Side-chain chemistry of a helical minibinder against an ethanolamine utilization protein

The site on this ethanolamine utilization protein from Eubacteriales mixes lysines, arginines and glutamates with nonpolar side chains and accessible backbone. A binder must cover the greasy parts while accommodating the charges beside them. All structures and binding effects described here are computed, and none is measured.

Target sequence: MDCAGRPGDDREMTVEERGSELVITRLPVEQMGILALGLALEREEKQVLEALLSGRKVRVLESGLEYKQYKKTAPMGVFQKFVALERELREMGVCVIRDRHW

Starting binder, 66 residues in two helices: MLEEIEEMLEEIKDILMEIEEELQNYLGNEAYRRLYKAVSKAQSIVDIAIFMVEREIWREEEEEEQ

The predicted pose of the binder on its target:
Amino acid sequence: MDCAGRPGDDREMTVEERGSELVITRLPVEQMGILALGLALEREEKQVLEALLSGRKVRVLESGLEYKQYKKTAPMGVFQKFVALERELREMGVCVIRDRHW
Amino acid sequence: MLEEIEEMLEEIKDILMEIEEELQNYLGNEAYRRLYKAVSKAQSIVDIAIFMVEREIWREEEEEEQ
């Protein structure tokens, strides 16, 4: 209910179908870690994992990676942790792209 | 000076992201998969470098305000 019917909540993970591809347009910090572990607690995480498992191309907008909003304030170790999580997602098959191609 | 370095690092990141996108079409080939992983590692290193440069720029701005 909360995930499916709540308008105006722009902090939730958002995923869009683009032809044969799946594009993650926003990935909150908490869900980034869940997804990188290969887990799914919410519908969107399951959608992404199923796409990856089925061999579909999955992309994420760089601007949609919430952790990057904290570049000026995050401690170095925390920021490095999220950079590592981003790399794990890329190794799982999630390609990071910039908005000018979206 | 630091702003110029940041701009050059951002350009490098753009190129790496484009290469990664192209390589994603060829991950069925092991040699290309290894290249993809190498490019992914390079992206992480460049991201950390950009972060370090941005934090140094911010630190210099604080010193100028004092």

Mutations are always in the binder, and each variant is built on the running best.

The I50L mutant should bind the target more avidly than the starting design. Neither side chain makes steady contact with the target, so contacts do not explain the gain, though leucine's greater helix propensity may contribute. L50 is carried forward.

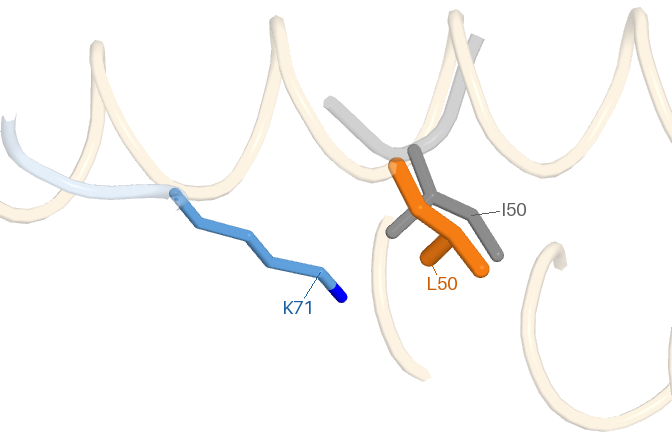
I50L near target K71, with the old side chain gray, the new one orange and target residues blue. Here and below, any dashes link polar atoms that lie close in one sampled model; the description keeps to bonds found in a majority of the models.

In the E21F/Q43I/E54K variant, the binder's predicted hold is weaker. Previously, E21 and E54 form salt bridges with target R59 and K71, and Q43 rests against target R90. The new side chains cannot be placed reliably, so blaming the removal of both acids is only an inference. The variant is dropped.

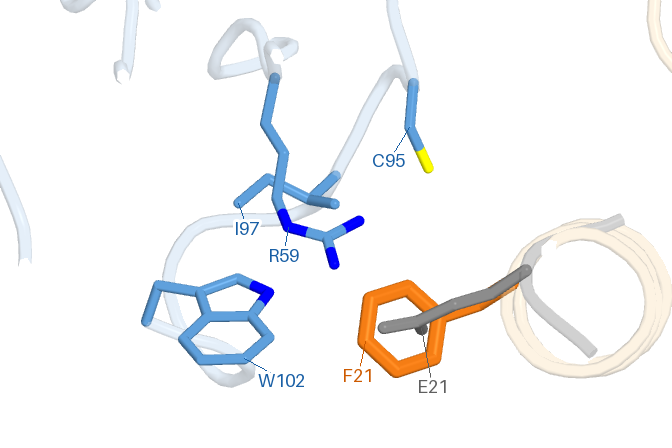
E21F with target R59, C95, I97 and W102.

According to the prediction, F51Y/E64A binds better than the running best. On the second helix, Y51 preserves phenylalanine's fit against target K71, M76 and F79 and adds hydrogen bonds to the backbone of target A74 and M76. Position 64 makes no steady contact either way, making the new hydroxyl the likelier, though unisolated, cause. Both mutations are kept.

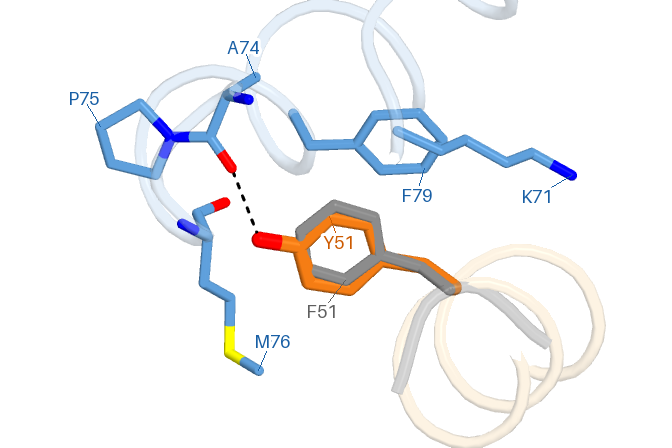
F51Y with target K71, A74, M76 and F79.

Benchmarked against the running best, Q43L ranks about equally for predicted binding. Leucine lies against target R90 as glutamine does, suggesting that the amide adds little here. Q43 stays.

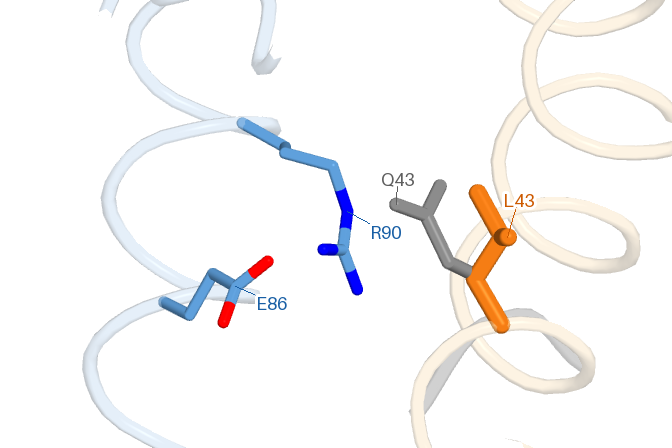
Q43L with target E86 and R90.

For E20F/Q24H/Q43M, computed affinity is improved. F20 gives up a salt bridge to target R90 but still leans on it, as does M43. H24 merely grazes target G93, whose backbone glutamine had hydrogen-bonded, while binder S40 gains a hydrogen bond to target E91. With this mix of gains and losses the cause is unclear, and all three mutations advance together.

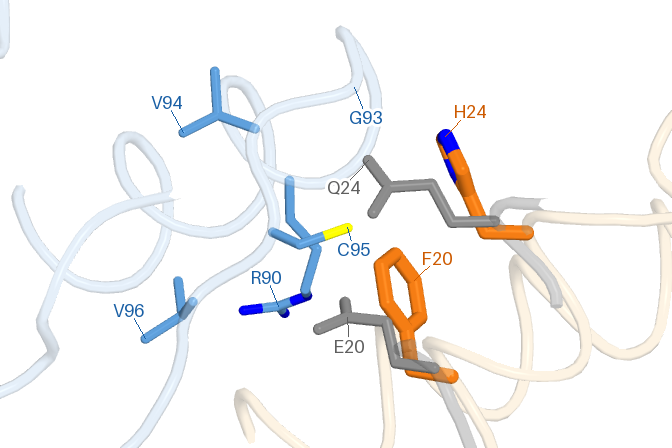
Q24H and E20F with target R90, G93 and C95.

The predicted effect of E10M/S44E on binding is a reduction. M10 loses the first-helix glutamate's salt bridge and backbone hydrogen bond to target R98. E44 trades a hydrogen bond with target R90 for a salt bridge with target R87 and contact with target V83. The new ion pair apparently fails to repay the losses, and neither mutation is kept.

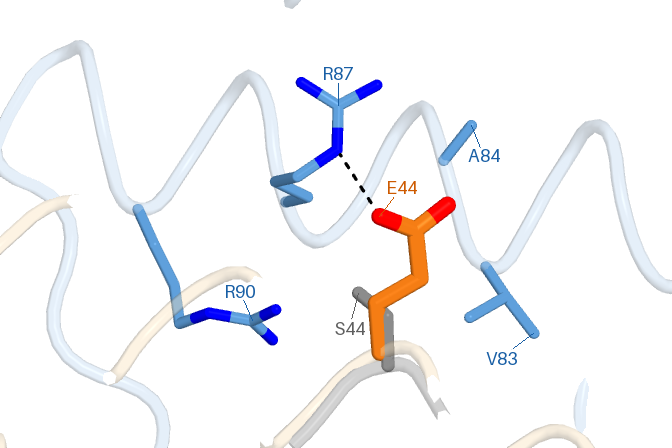
S44E with target V83, R87 and R90.

The F20E/K37H/W58E mutant should bind far less avidly than the running best. E20 only brushes target R90, without recovering its original salt bridge, and H37 replaces a salt bridge to target E91 with a hydrogen bond. E58 gives up tryptophan's broad contact with target K71 and K72. Uncovering those lysines is plausibly costly, although the effects cannot be separated. The running best stands.

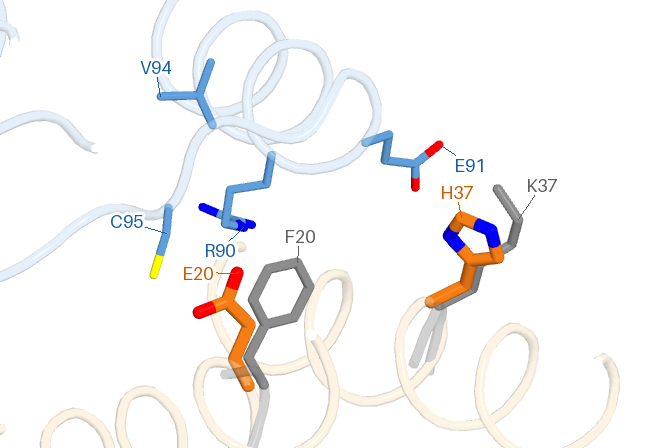
F20E and K37H with target R90, E91, V94 and C95.

In the F20S/M43L variant, the modelled hold on the target is stronger. S20 leaves target R90 and just reaches target C95, while L43 maintains methionine's contact with that arginine. Binder K13, E21 and H24 gain contact with target R98, I97 and K57, respectively, although binder S40 loses its hydrogen bonds to target R90. A smaller residue at 20 may let the first helix settle closer. Both mutations are adopted.

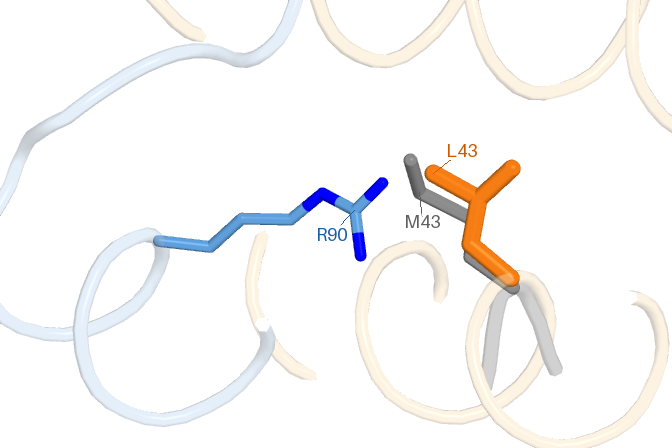
M43L with target R90.

N25W/Y36W is predicted to bind worse than the running best. N25 hydrogen-bonds to target K57, and Y36 to the backbone of target R90 and V94. The tryptophans touch the same region but make none of these bonds, suggesting that bulk is a poor substitute for well-placed polar groups. Both are discarded.

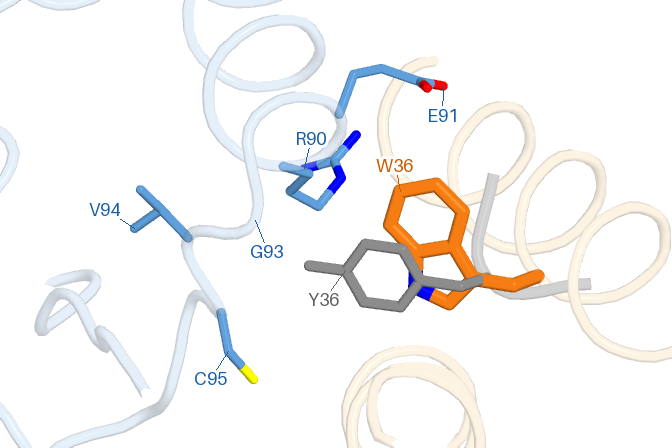
Y36W with target R90, E91 and V94.

Against the running best, E3Y/R33Y/M52I ranks higher for computed binding. Y33 hydrogen-bonds to the backbone of target E91, where arginine had no steady contact. I52 meets target M76 as methionine did, and position 3 stays out of contact. The new bond is a plausible contributor, and the gain comes despite binder E21 losing its salt bridge to target R59. All three are retained.

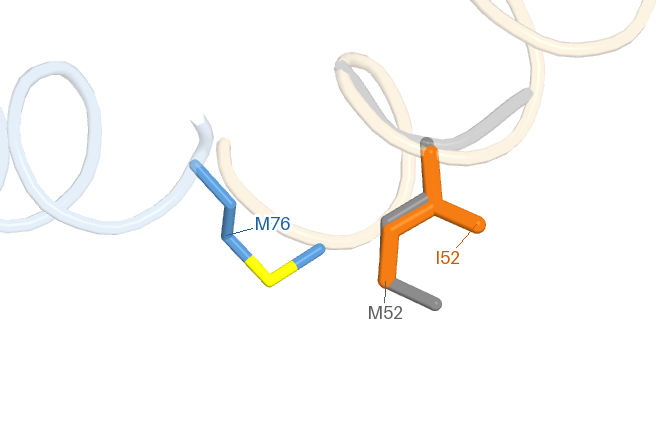
M52I with target M76.

With N25K/Y36R/L50R, expected affinity is compromised. K25 loses the hydrogen bond to target K57, and R36 still bonds to the backbone of target R90 but lacks the ring's packing. R50 brings positive charge close to target K71 and R98, where leucine was nearly out of reach. Repulsion from this basic surface probably contributes, and the variant is set aside.

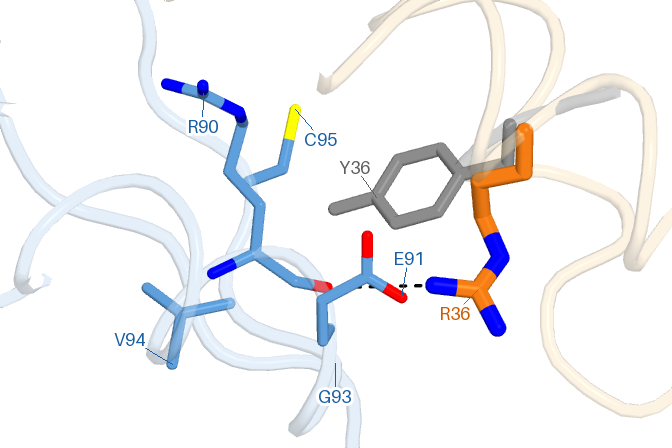
Y36R with target R90, E91 and V94.

The combination D14Q/M17I/W58Y reduces modelled binding. Q14 turns a salt bridge with target R98 into a hydrogen bond. Methionine at 17 spans target V96, I97 and R98, whereas the shorter isoleucine reaches only the arginine. Y58 keeps target K72 but loses target K71. Each mutation thins an existing contact, so the cost may be shared, and none is kept.

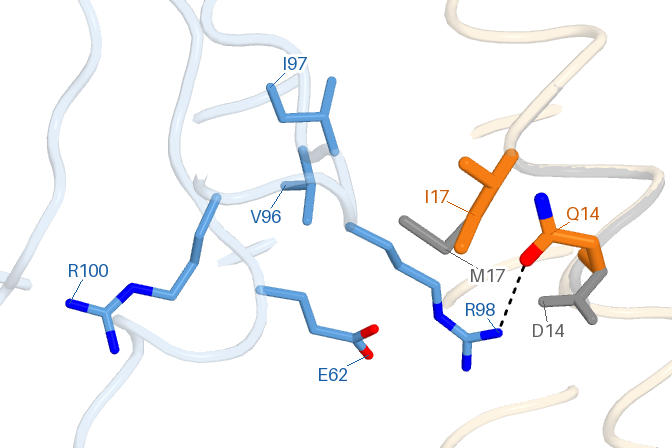
M17I and D14Q with target V96, I97 and R98.

The L43I/R55P mutant is expected to bind much less avidly than the running best. I43 still lies against target R90, but P55 abandons arginine's hydrogen bonds to the backbone of the target loop at K71, K72 and A74. Proline also disrupts helices, making it the likelier culprit, although isoleucine is not tested alone. The variant is dropped.

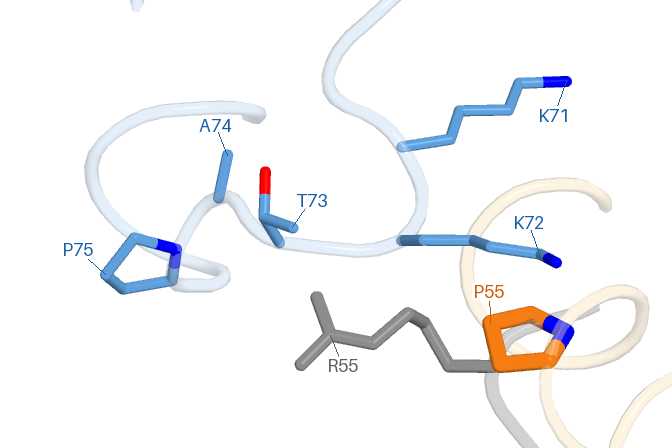
R55P with target K71, K72 and A74.

In the E10Q/K41I/L50W variant, the predicted hold is far weaker. Q10 loses the salt bridge to target R98. I41 stays against target R87, and W50, like leucine, scarcely meets target K71, though binder E54 no longer nestles against that lysine. Lost charge pairing and ill-fitting bulk may both matter, but the contacts hardly explain so large a drop. Nothing is carried forward.

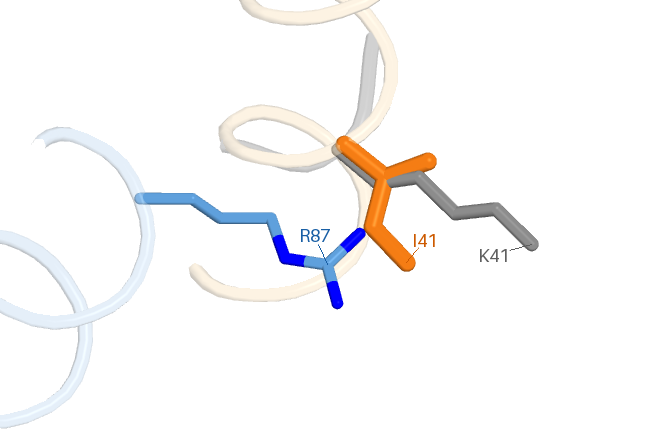
K41I with target R87.

According to the prediction, R55Q/E60R binds about as well as the running best. Q55 preserves hydrogen bonds to the backbone of target K71 and K72, though not A74, and position 60 has no steady contact before or after. Hydrogen-bond donation therefore seems more important than charge at 55. The running best is unchanged.

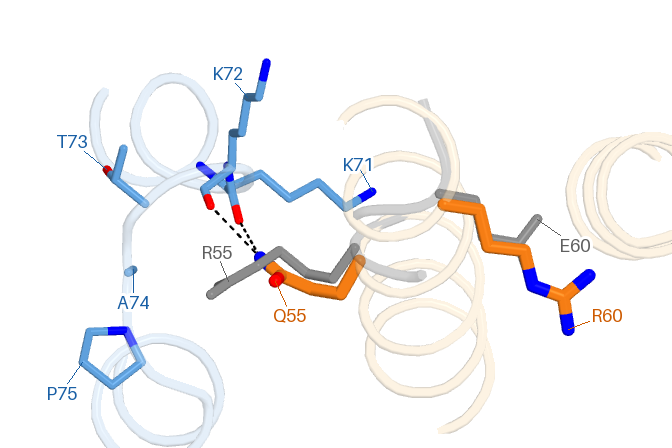
R55Q and E60R with the target loop from K71 to P75.

Compared with the running best, D14E ranks about the same for modelled binding. The longer acid keeps the salt bridge to target R98 and adds one to target R100, perhaps too exposed to water to be worth much. D14 stays.

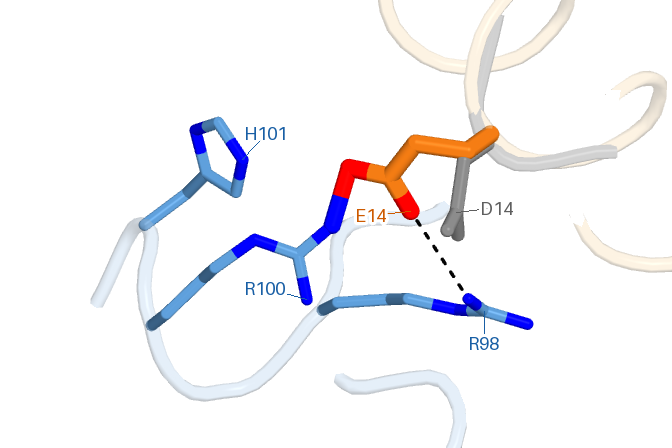
D14E with target R98, R100 and H101.

For Y36H/S40Y/K41E, computed affinity is severely compromised. H36 loses tyrosine's backbone hydrogen bond and packing at target R90. Y40 covers target R90 and E91, and E41 pairs with target R87, but binder Y33 and K37 lose their contacts with target E91. The large ring at 40 may crowd out its neighbors. All three are discarded.

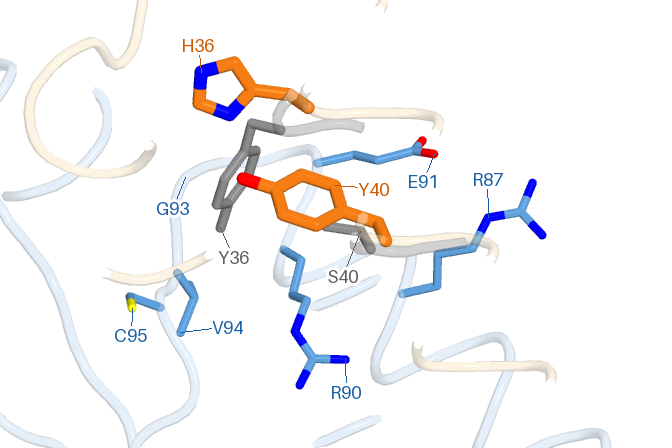
S40Y and Y36H with target R87, R90 and E91.

The predicted effect of R34E/E54D on binding is roughly neutral. D54 retains both the salt bridge and the close contact with target K71, so either acid appears adequate. Position 34 makes no steady contact with either charge. Neither mutation is adopted.

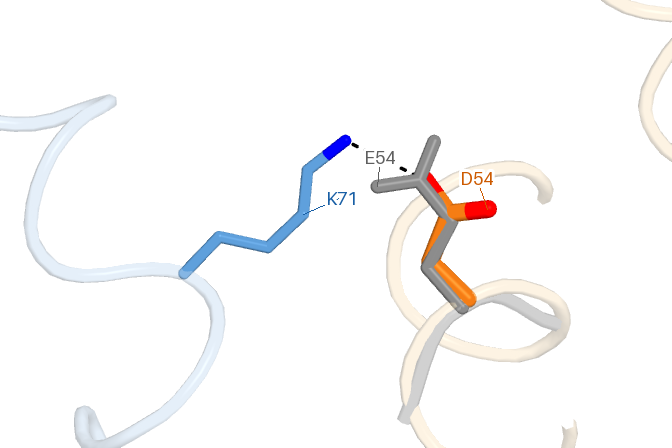
E54D with target K71.

The Y36E/I48L mutant should bind less avidly than the running best. L48 touches target Q80 and V83 as isoleucine does, but E36 loses tyrosine's grip on target R90, and binder Y33 loses its bond to the backbone of target E91. This points toward position 36, without isolating it. The variant is not kept.

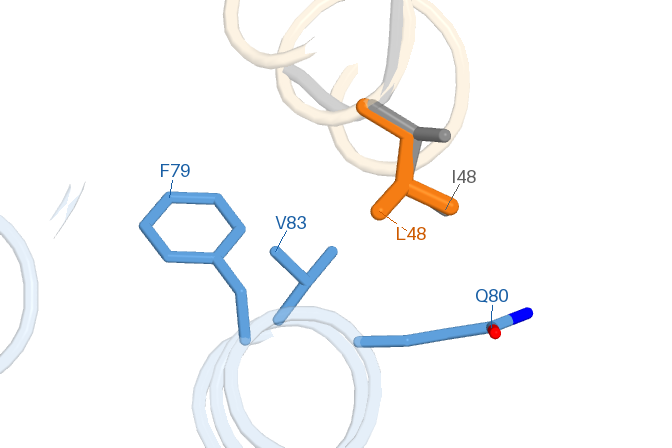
I48L with target F79, Q80 and V83.

The overall best is thus the design reached with E3Y/R33Y/M52I, which also carries E20S, Q24H, Q43L, I50L, F51Y and E64A. It is predicted to bind far better than the starting design, with a confidently modelled interface.

Final binder: MLYEIEEMLEEIKDILMEISEELHNYLGNEAYYRLYKAVSKALSIVDIALYIVEREIWREEEEAEQ

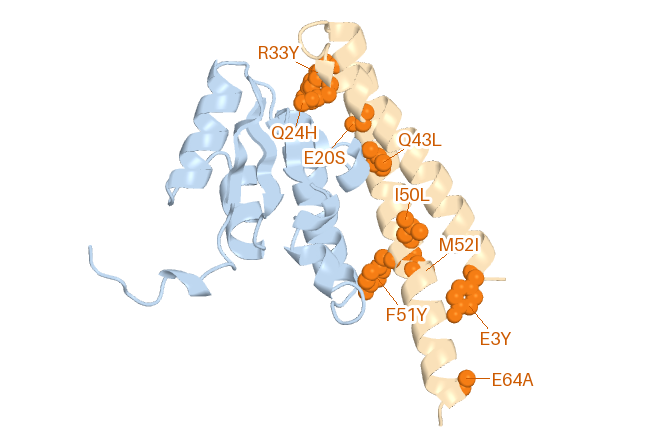
The final complex, with the target pale blue, the binder pale orange and side chains that differ from the start as orange spheres.

The predictions favor a binder that combines packing with hydrogen bonds to the target's backbone. Binder Y51 does both around target M76, and Y36 does both at target R90, with Y33 bonding beside it at target E91. Binder position 55 suits a donor, arginine or glutamine, facing the target's lysine-rich loop. Nonpolar coverage comes from a large ring at binder 58 over target K71 and K72, a long methionine at 17 along target V96 to R98, and aliphatic residues at 43, 48 and 52. Acids are favored at binder 10 and 14, facing target R98, and at 54, facing target K71, with either length tolerated at 14 and 54. The best design also has small serines at 20 and 40, leucine at 50, and asparagine at 25 bonding to target K57.

The predictions disfavor replacing binder Y36, shrinking M17 or W58, neutralizing those acids, placing proline at 55, and adding positive charge or bulk at 50. Most of these lessons come from combined mutations, so individual contributions remain inferred. An extra salt bridge to the target does not by itself ensure better predicted binding.